# Editing a minibinder against GTP cyclohydrolase 1

The target was GTP cyclohydrolase 1 from Beijerinckia indica subsp. indica.

Target sequence: MDDVVKSLLQRTTSSLTKPAPARPSREEAEAAVEVLLRWTGDDPSREGLRDTPKRVVKAFEEFFSGYNADASDVLSRVFEEVHGYDNMVLVRDIPFSSHCEHHMVPFFGVAHIGYYPSEAGVIGLSKLARLVDIFAKRLQTQEALTAQIIGAIDEHLQPRGCAIMLEAEHMCMSMRGVQKHGTSTLTTQFTGVFKNDPAEQVRFFGMVRNPKS

Starting binder sequence: SRRLRMTRREVEALIDALEEQGFVAEGVNLDDGKALLVVVDADGDDFLIKVTRRDPDDPDDFDVDVFHDDDDEELVEEFAEEVVELVEEALR

Predicted structure:
């Protein structure tokens, strides 16, 4: 009946002291999706679901492609021609989508990132967006995502300070429990000058919400 | 005379001009008549533009320096041909 799921669970449980197992074959992943479809109470052989295991596995390759990427590669090339700049570089409204590690339910929103450049340089806009996607395209919590992005920036650009704010809607809030729509969760983190000076945090928040003049 | 200063409004005018041509840009004004813009073109190539104003009483007295993320001189030349006059016109 559900032998594939039982086999996967038994392998995982029996291997607690061993290195993580190799990634399963595509066929094994598709079989697991079929089992989950039967678990819901529907018929995986019906026309609308017949190709669903294949589609889900393919979609997961996209959703979780961040595991195949390295933040250091994205940040290996920066504009080093930046020196003597004392003002914040601010990039707002960087879109992202991610999946909550608890139930694999989506959350999505925008990232706002401000930093004071150092001699290590300034990252291009497309590479900053790719950096966000590397971490967002993993199983995540919003708090971990926030910390991982700013941690990578801090490590590779060594800015004099960095600030990040993520604003996201969580589909678990929209579809489960309270079912509140339009509600967003804010997470922030600061390094360097932003961490040590509340006036800089206020400046960052003001610039994120400042309308164009 | 007064200090040479790029204003936030001038940086926003530069951003608007670049975006009208299909680029995505963000930028910051600096003291001493400088601005720094990070730009991505339609092909996904990242550029840095440094604008330096030398004389606030002469609207044509500034420099535009262009850099490519991977130091591709050919892309720098193509990008510079496309945008230097656009940046210069936006600051007039």
């Amino acid at each position: 009946m559900d032998d594939v799921v039982k086999s996967l669970l038994q392998r995982t449980t029996s291997s607690l002291t061993k290195p993580a197992p190799a990634r399963p074959s595509r066929e094994e992943a598709e079989a697991a999706v079929e089992v989950l479809l039967r678990w819901t109470g529907d018929d995986p052989s019906r026309e609308g679901l017949r190709d669903t295991p294949k589609r889900v596995v393919k979609a997961f390759e996209e959703f979780f492609s961040g595991y195949n990427a390295d933040a250091s590669d994205v940040l290996s090339r920066v504009f080093e021609e930046v020196h003597g700049y004392d003002n914040m570089v601010l990039v707002r409204d960087i879109p992202f989508s991610s999946h909550c590690e608890h139930h694999m339910v989506p959350f999505f929103g925008v990232a706002h990132i401000g930093y004071y450049p150092s001699e290590a340089g300034v990252i291009g806009l497309s590479k900053l967006a790719r950096l966000v996607d590397i971490f967002a395209k993993r199983l995540q919590t919003q708090e971990a995502l926030t910390a991982q992005i700013i941690g990578a920036i801090d490590e590779h650009l060594q800015p004099r300070g960095c600030a990040i704010m993520l604003e996201a809607e969580h589909m678990c809030m929209s579809m489960r429990g309270v079912q509140k729509h339009g509600t967003s969760t804010l997470t922030t983190q600061f390094t360097g000058v932003f961490k040590n000076d509340p006036a800089e945090q206020v400046r960052f928040f003001g610039m994120v919400r400042n309308p164009k003049s | 005379s007064r200090r040479l200063r790029m204003t936030r409004r001038e940086v926003e005018a530069l951003i608007d001009a670049l975006e009208e041509q299909g680029f995505v840009a963000e930028g910051v004004n600096l003291d001493d008549g400088k601005a720094l813009l990070v730009v991505v073109d339609a092909d996904g190539d990242d550029f840095l533009i440094k604008v330096t104003r030398r004389d606030p009483d002469d609207p044509d007295d500034f420099d535009v320096d262009v850099f490519h993320d991977d130091d591709d001189e050919e892309l720098v030349e193509e990008f510079a041909e496309e945008v230097v006059e656009l940046v210069e016109e936006a600051l007039r």

All structures and binding effects were computed rather than measured, with outcomes judged from the interfaces of predicted complexes.

## Trial 1: L30T, D46T, H68W

The binder edits L30T in a loop, D46T in strand 4 and H68W in strand 5 ranked worse than the starting sequence. Neither design could be placed reliably on the target, so contacts could not explain the difference. The starting design remained the parent sequence, on which the next edits were made.

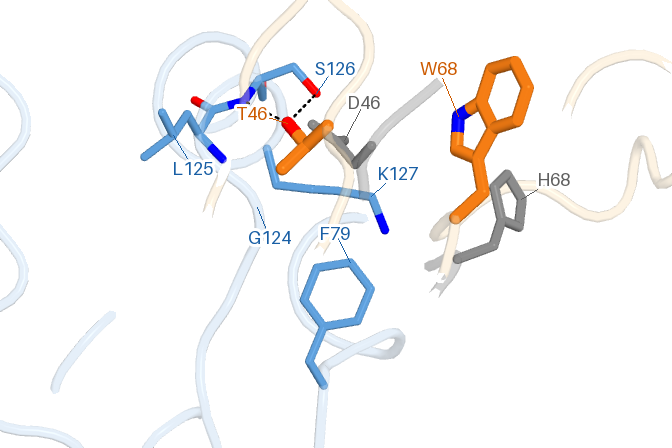
D46T and H68W are shown with target F79 and G124 to K127, with old side chains gray, new ones orange and target residues blue. Each close-up shows one of several predicted models, with close polar atoms joined by dashes; the text follows the consensus of the predictions, so the two can differ.

## Trial 2: A25V, V28P, D71G

With A25V and V28P in strand 2 and D71G in a loop, predicted binding was weaker, and the edits were dropped. Proline lacks the amide hydrogen used in strand pairing and may have disturbed the sheet, but there was no dependable binding geometry to examine.

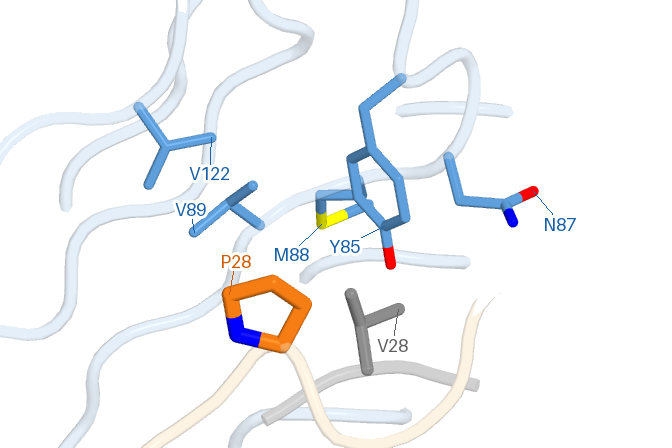
V28P is shown with target Y85, N87, M88, V89 and V122.

## Trial 3: V40R, D46L, D70Y

Combining V40R in strand 3, D46L in strand 4 and the loop edit D70Y was expected to reduce affinity. The binder lost two negative charges and gained a positive one, but its placement stayed uncertain and the cause unresolved. The parent sequence was retained.

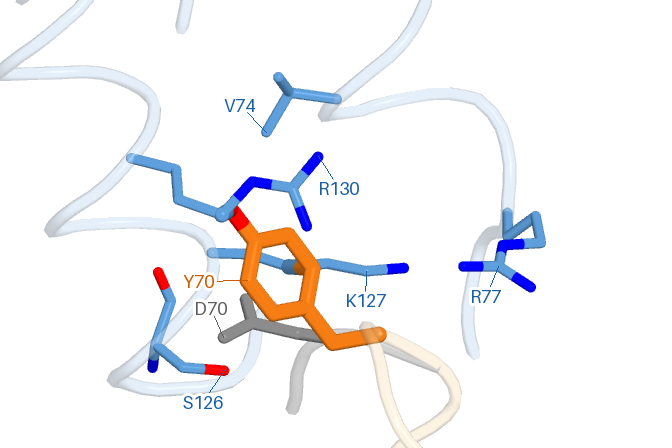
D70Y is shown with target V74, R77, S126, K127 and R130, with the old binder overlaid on the new pose.

## Trial 4: A25G, E26V, N29H

The strand 2 edits A25G, E26V and N29H together ranked worse and were discarded. They removed a methyl group, replaced an acid with a branched hydrophobic side chain and exchanged an amide for an imidazole ring. Again, no trustworthy interface emerged to account for the result.

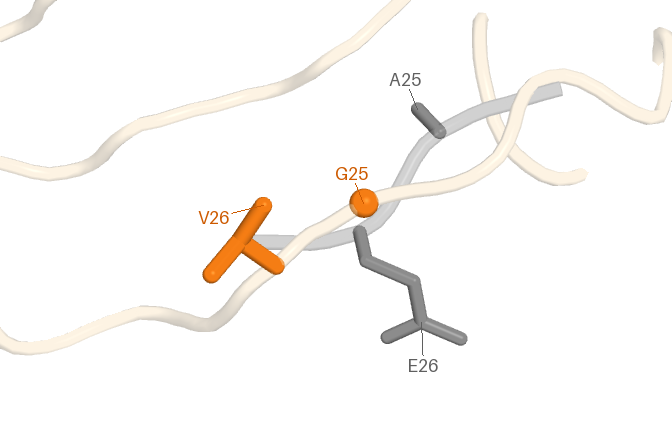
E26V and A25G are shown with the old binder overlaid on the new pose and no target residue near enough to draw.

## Trial 5: E19L, F62Y, D71G

A design carrying E19L in helix 1, F62Y in strand 5 and D71G in a loop was predicted to bind better and became the parent sequence. The binder now took a well-defined position, with its L19 against target K212. Leucine can lie along the hydrocarbon portion of a lysine side chain, which may have helped.

Binder Y62 and G71 made no consistent contact with the target. Either could have acted through the fold, however, so the gain could not be assigned to leucine alone.

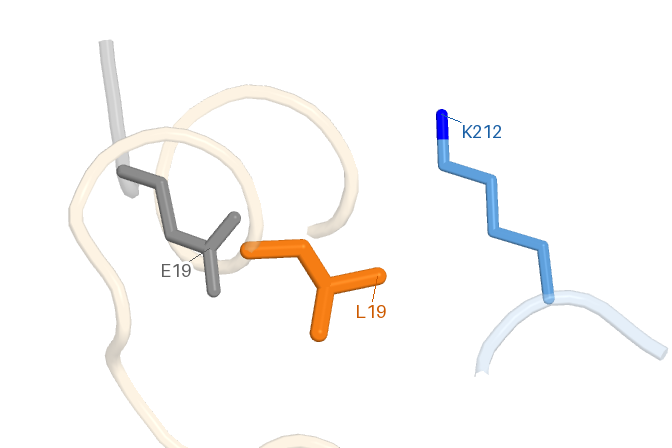
E19L is shown with target K212, with the old binder overlaid on the new pose.

## Trial 6: N29S, L36Y, F67V

After N29S in strand 2, L36Y in strand 3 and F67V in strand 5, predicted binding was far weaker, and the edits were rejected. In the parent sequence, L36 rested against target V82 and Y85, binder F67 met target F79 and E81, and binder N29 grazed target N87.

The variant no longer docked reliably. Tyrosine may have crowded the space that leucine filled, while valine may have been too short to replace the aromatic ring against this target loop.

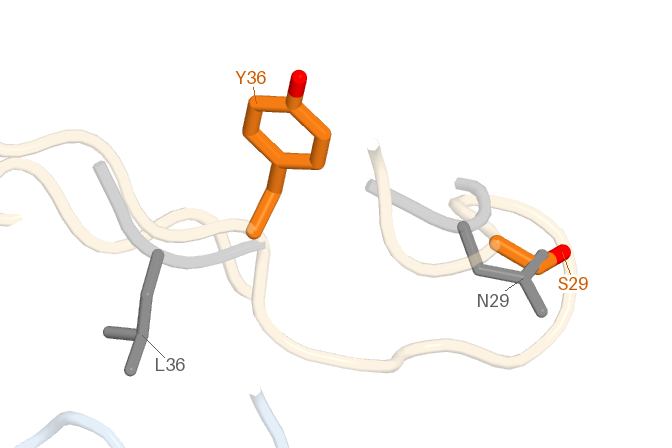
L36Y and N29S are shown with the old binder overlaid on the new pose and no target residue within drawing range.

## Trial 7: L19E, E26T, F67Y

The helix 1 reversion L19E, with E26T in strand 2 and F67Y in strand 5, ranked worse and was not kept. Binder residue 19 lost its contact with target K212. Binder E26 had lain against target M88 and M207, whereas threonine hydrogen-bonded to the target L90 backbone and touched target L125. Binder Y67 kept the partners of phenylalanine.

The binder also shifted, bringing its R8 to target S213 and its V28 to target Y85. Salt bridges from binder D16 to target K212 and from binder K34 to target D86 disappeared, as did a hydrogen bond to target G84. These losses may have outweighed the gains.

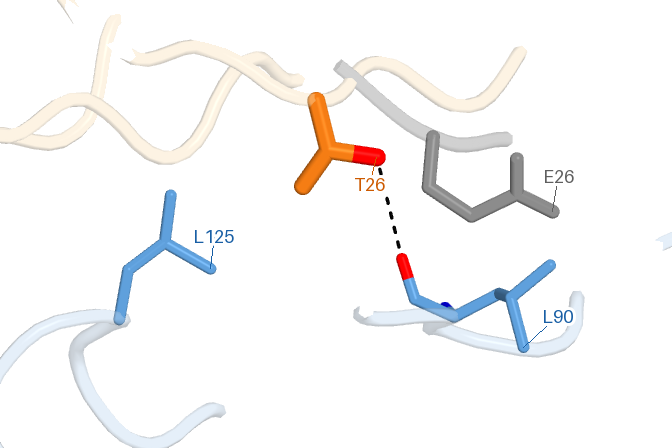
E26T is shown with target L90 and L125, with the old binder overlaid on the new pose.

## Trial 8: G27W, L48R, F67W

Introducing G27W, L48R and F67W into strands 2, 4 and 5 was expected to reduce affinity greatly, so the parent sequence stood. The backbone of binder G27 had hydrogen-bonded to target Y85 and M88, while binder L48 and F67 both leaned on target F79.

With the edits, the complex lost its defined arrangement. Tryptophan plausibly blocked the close approach that glycine allowed, and arginine put a charge at a hydrophobic contact, although neither effect was isolated.

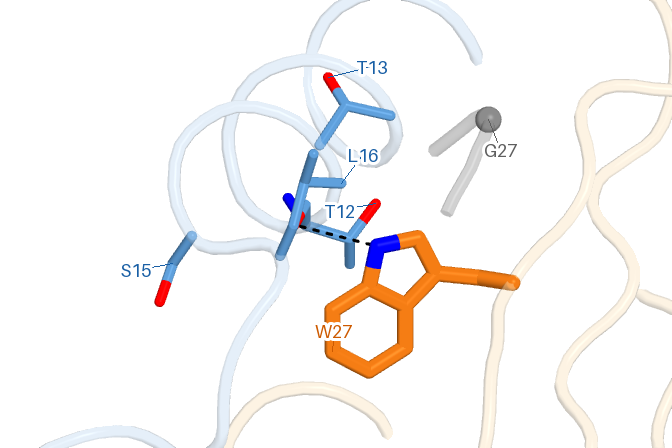
G27W is shown with target T12, T13, S15 and L16, with the old binder overlaid on the new pose.

## Trial 9: V28L, N29D, D31E

Predicted binding was slightly stronger with V28L and N29D in strand 2 and D31E in the following loop, and all three entered the parent sequence. Binder D29 formed a hydrogen bond with target N87, which asparagine had only brushed; a carboxylate is a good hydrogen-bond acceptor. Binder L28 just reached target Y85 and N87, where valine had made no lasting contact, and binder residue 31 stayed unengaged.

Elsewhere, binder E26 gained a backbone hydrogen bond with the target L90 backbone, while binder D16 lost its salt bridge to target K212. This exchange may explain the small size of the gain.

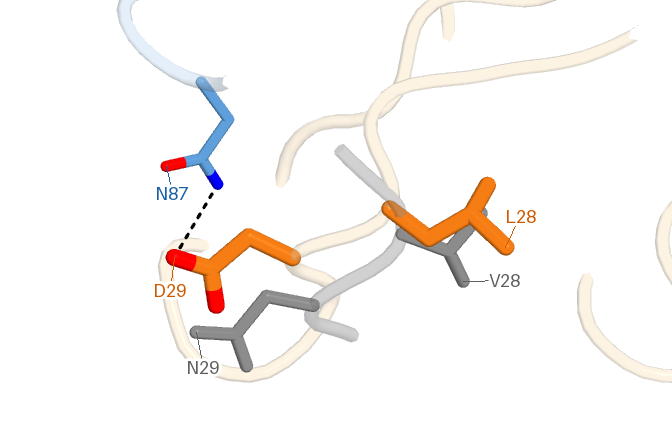
N29D and V28L are shown with target N87.

## Trial 10: E26L, V38L, G71E

The edits E26L in strand 2, V38L in strand 3 and G71E in a loop left predicted binding about the same and were not adopted. In a shifted complex, binder L26 traded the backbone bond to target L90 for one to Y85 and nestled against target Y85, V89 and V122. Binder residue 38 moved from target G124 and L125 to F79 and V122, and binder D46 gained a salt bridge with target K127.

Against this, binder E71 approached the like charge of target E81, and binder G27, K34 and V40 each lost an interaction. The changes apparently cancelled.

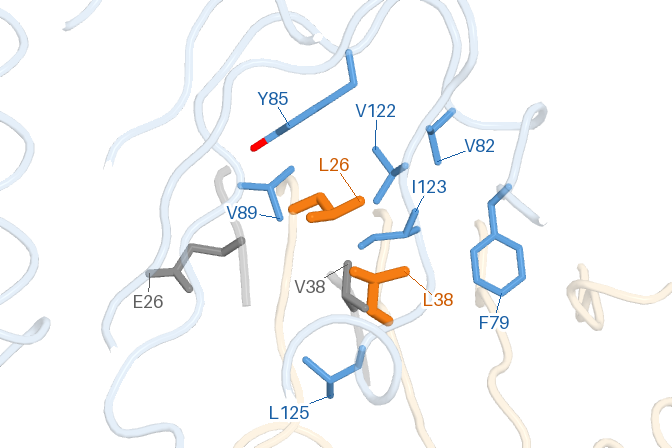
E26L and V38L are shown with target F79, V82, Y85, V89, V122, I123 and L125.

## Trial 11: E26A, F67Y, E74D

A variant with E26A in strand 2, F67Y in strand 5 and E74D in helix 2 ranked about level with the parent sequence, which was retained. Binder A26 lost the backbone bond to target L90 and only skimmed that strand. Binder Y67 preserved the contacts with target F79 and E81, and binder residue 74 remained outside the interface.

Contacts around target H83 to Y85 were reshuffled. The result suggested that the binder could spare its E26 side chain and tolerate tyrosine at position 67.

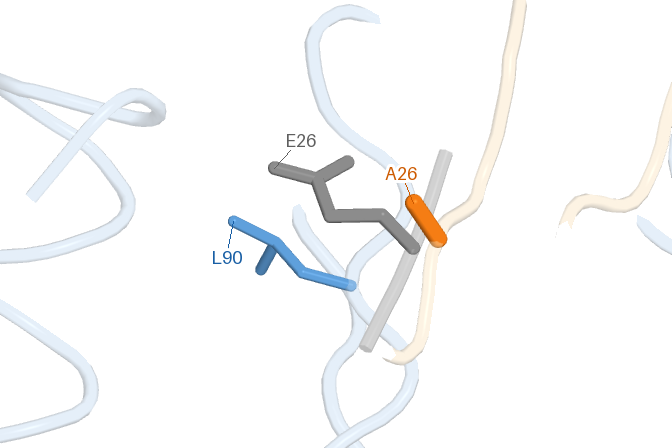
E26A is shown with target L90.

## Trial 12: V24S, V40L, K50H

With V24S in a loop, V40L in strand 3 and K50H in strand 4, the design was predicted to bind worse and was set aside. Binder S24 lost a faint contact with target L90, while binder L40 still met target L125. Binder K50 had hydrogen-bonded to the target H83 backbone; histidine instead bonded to the target E81 backbone and lay against V82 and H83.

Binder D70 gained a salt bridge to target K127, but binder E26 lost its backbone bond to target L90, and binder K34 its salt bridge to target D86. These mixed changes did not single out a cause.

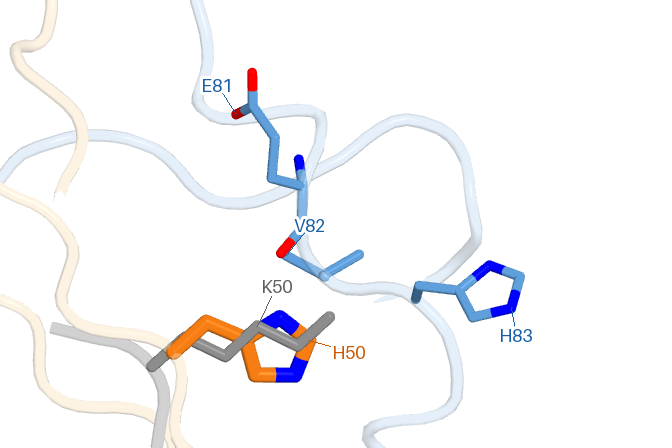
K50H is shown with target E81, V82 and H83.

## Trial 13: V40N, D46V, F47Y

The combination of V40N in strand 3 with D46V and F47Y in strand 4 ranked far worse and was discarded. No reliable binding geometry remained. Binder D46 had sat against target F79 and G124 while hydrogen-bonding to the target L125 and S126 backbones and the S126 side chain. Binder V40 had contacted target L125, and binder F47 had scarcely reached target F79.

Aspartate suits the start of a helix, as here, where backbone NH groups lack partners. The valine side chain cannot accept those bonds, making D46V a likely but unproven cause.

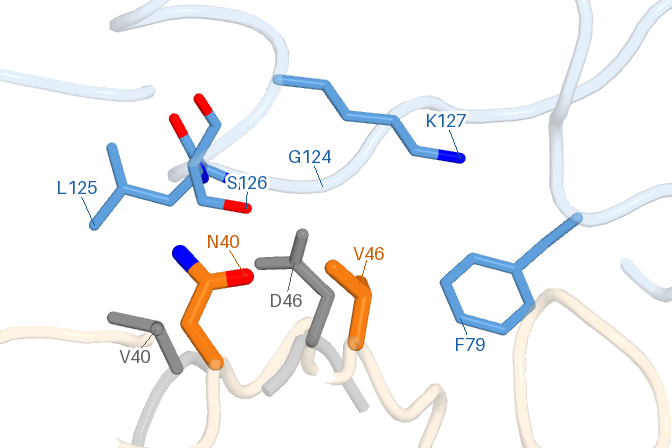
D46V and V40N are shown with target F79 and G124 to K127.

## Trial 14: A25G, V40S, G44D

Together, A25G in strand 2, V40S in strand 3 and G44D in strand 4 were expected to enhance affinity greatly, and they were kept. Binder S40 exchanged valine's hydrophobic contact with target L125 for a hydrogen bond to the target S126 backbone. Binder D44 settled against that same serine, which glycine had only grazed, and bonded to it through its own backbone. Binder G25, like alanine, made only light contacts around target L90 and V91.

Binder D46 also gained a salt bridge with target K127 and a hydrogen bond to its backbone, and binder F23 reached target I94. The smaller side chains may have allowed closer seating against the target helix, but the edits' contributions could not be separated.

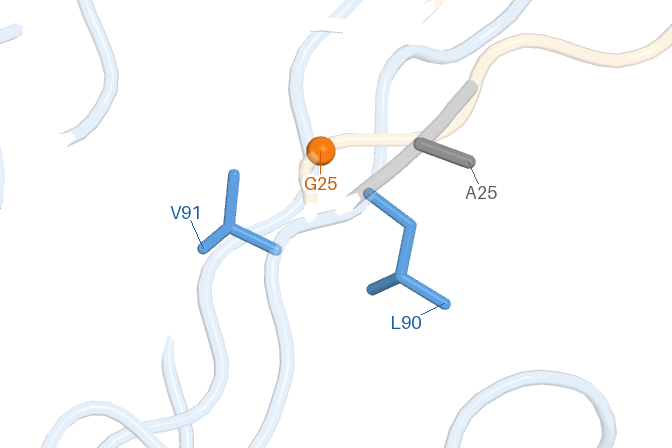
A25G is shown with target L90 and V91.

## The final design and what the target favors

The best design came from trial 14 and ranked far better than the start. It carried E19L, A25G, V28L, N29D, D31E, V40S, G44D, F62Y and D71G, and its interface was predicted with confidence.

Final binder sequence: SRRLRMTRREVEALIDALLEQGFVGEGLDLEDGKALLVVSDADDDDFLIKVTRRDPDDPDDYDVDVFHDDGDEELVEEFAEEVVELVEEALR

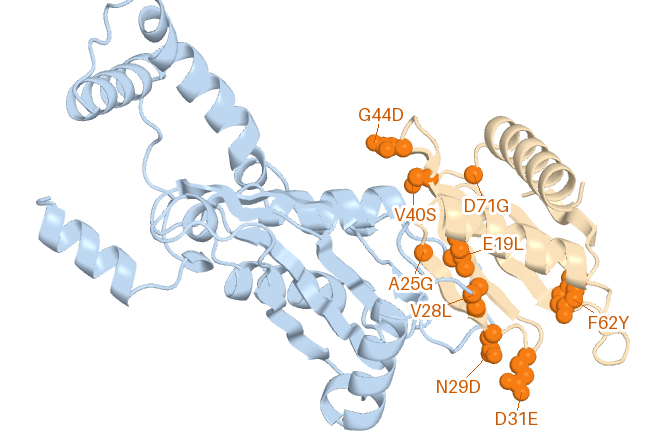
The final complex is shown with the target pale blue, the binder pale orange and side chains that differ from the start as orange spheres.

The predictions favored a binder sheet offering polar partners to the target helix at L125 to K127: aspartate at binder position 46, supported by a small hydroxyl side chain at 40 and the backbone at 44. The target loop from F79 to Y85 was matched by binder leucines at 36 and 48, phenylalanine or tyrosine at 67, glycine at 27, and lysines at 34 and 50 that bonded to the loop's backbone.

Around these, hydrophobic binder residues L19, F23 and V38 met target K212, I94 and L125, respectively, and the backbone of binder E26 paired with target L90. Binder E26, D69 and D70 formed salt bridges with target R92, K127 and R77, respectively. Binder D29 ended near the like charge of target D86, a possible liability.

Although edits were always tested in groups, the predictions argued against bulk at binder positions 27 and 36, a positive charge at 48, a small side chain at 67 and loss of the aspartate at 46.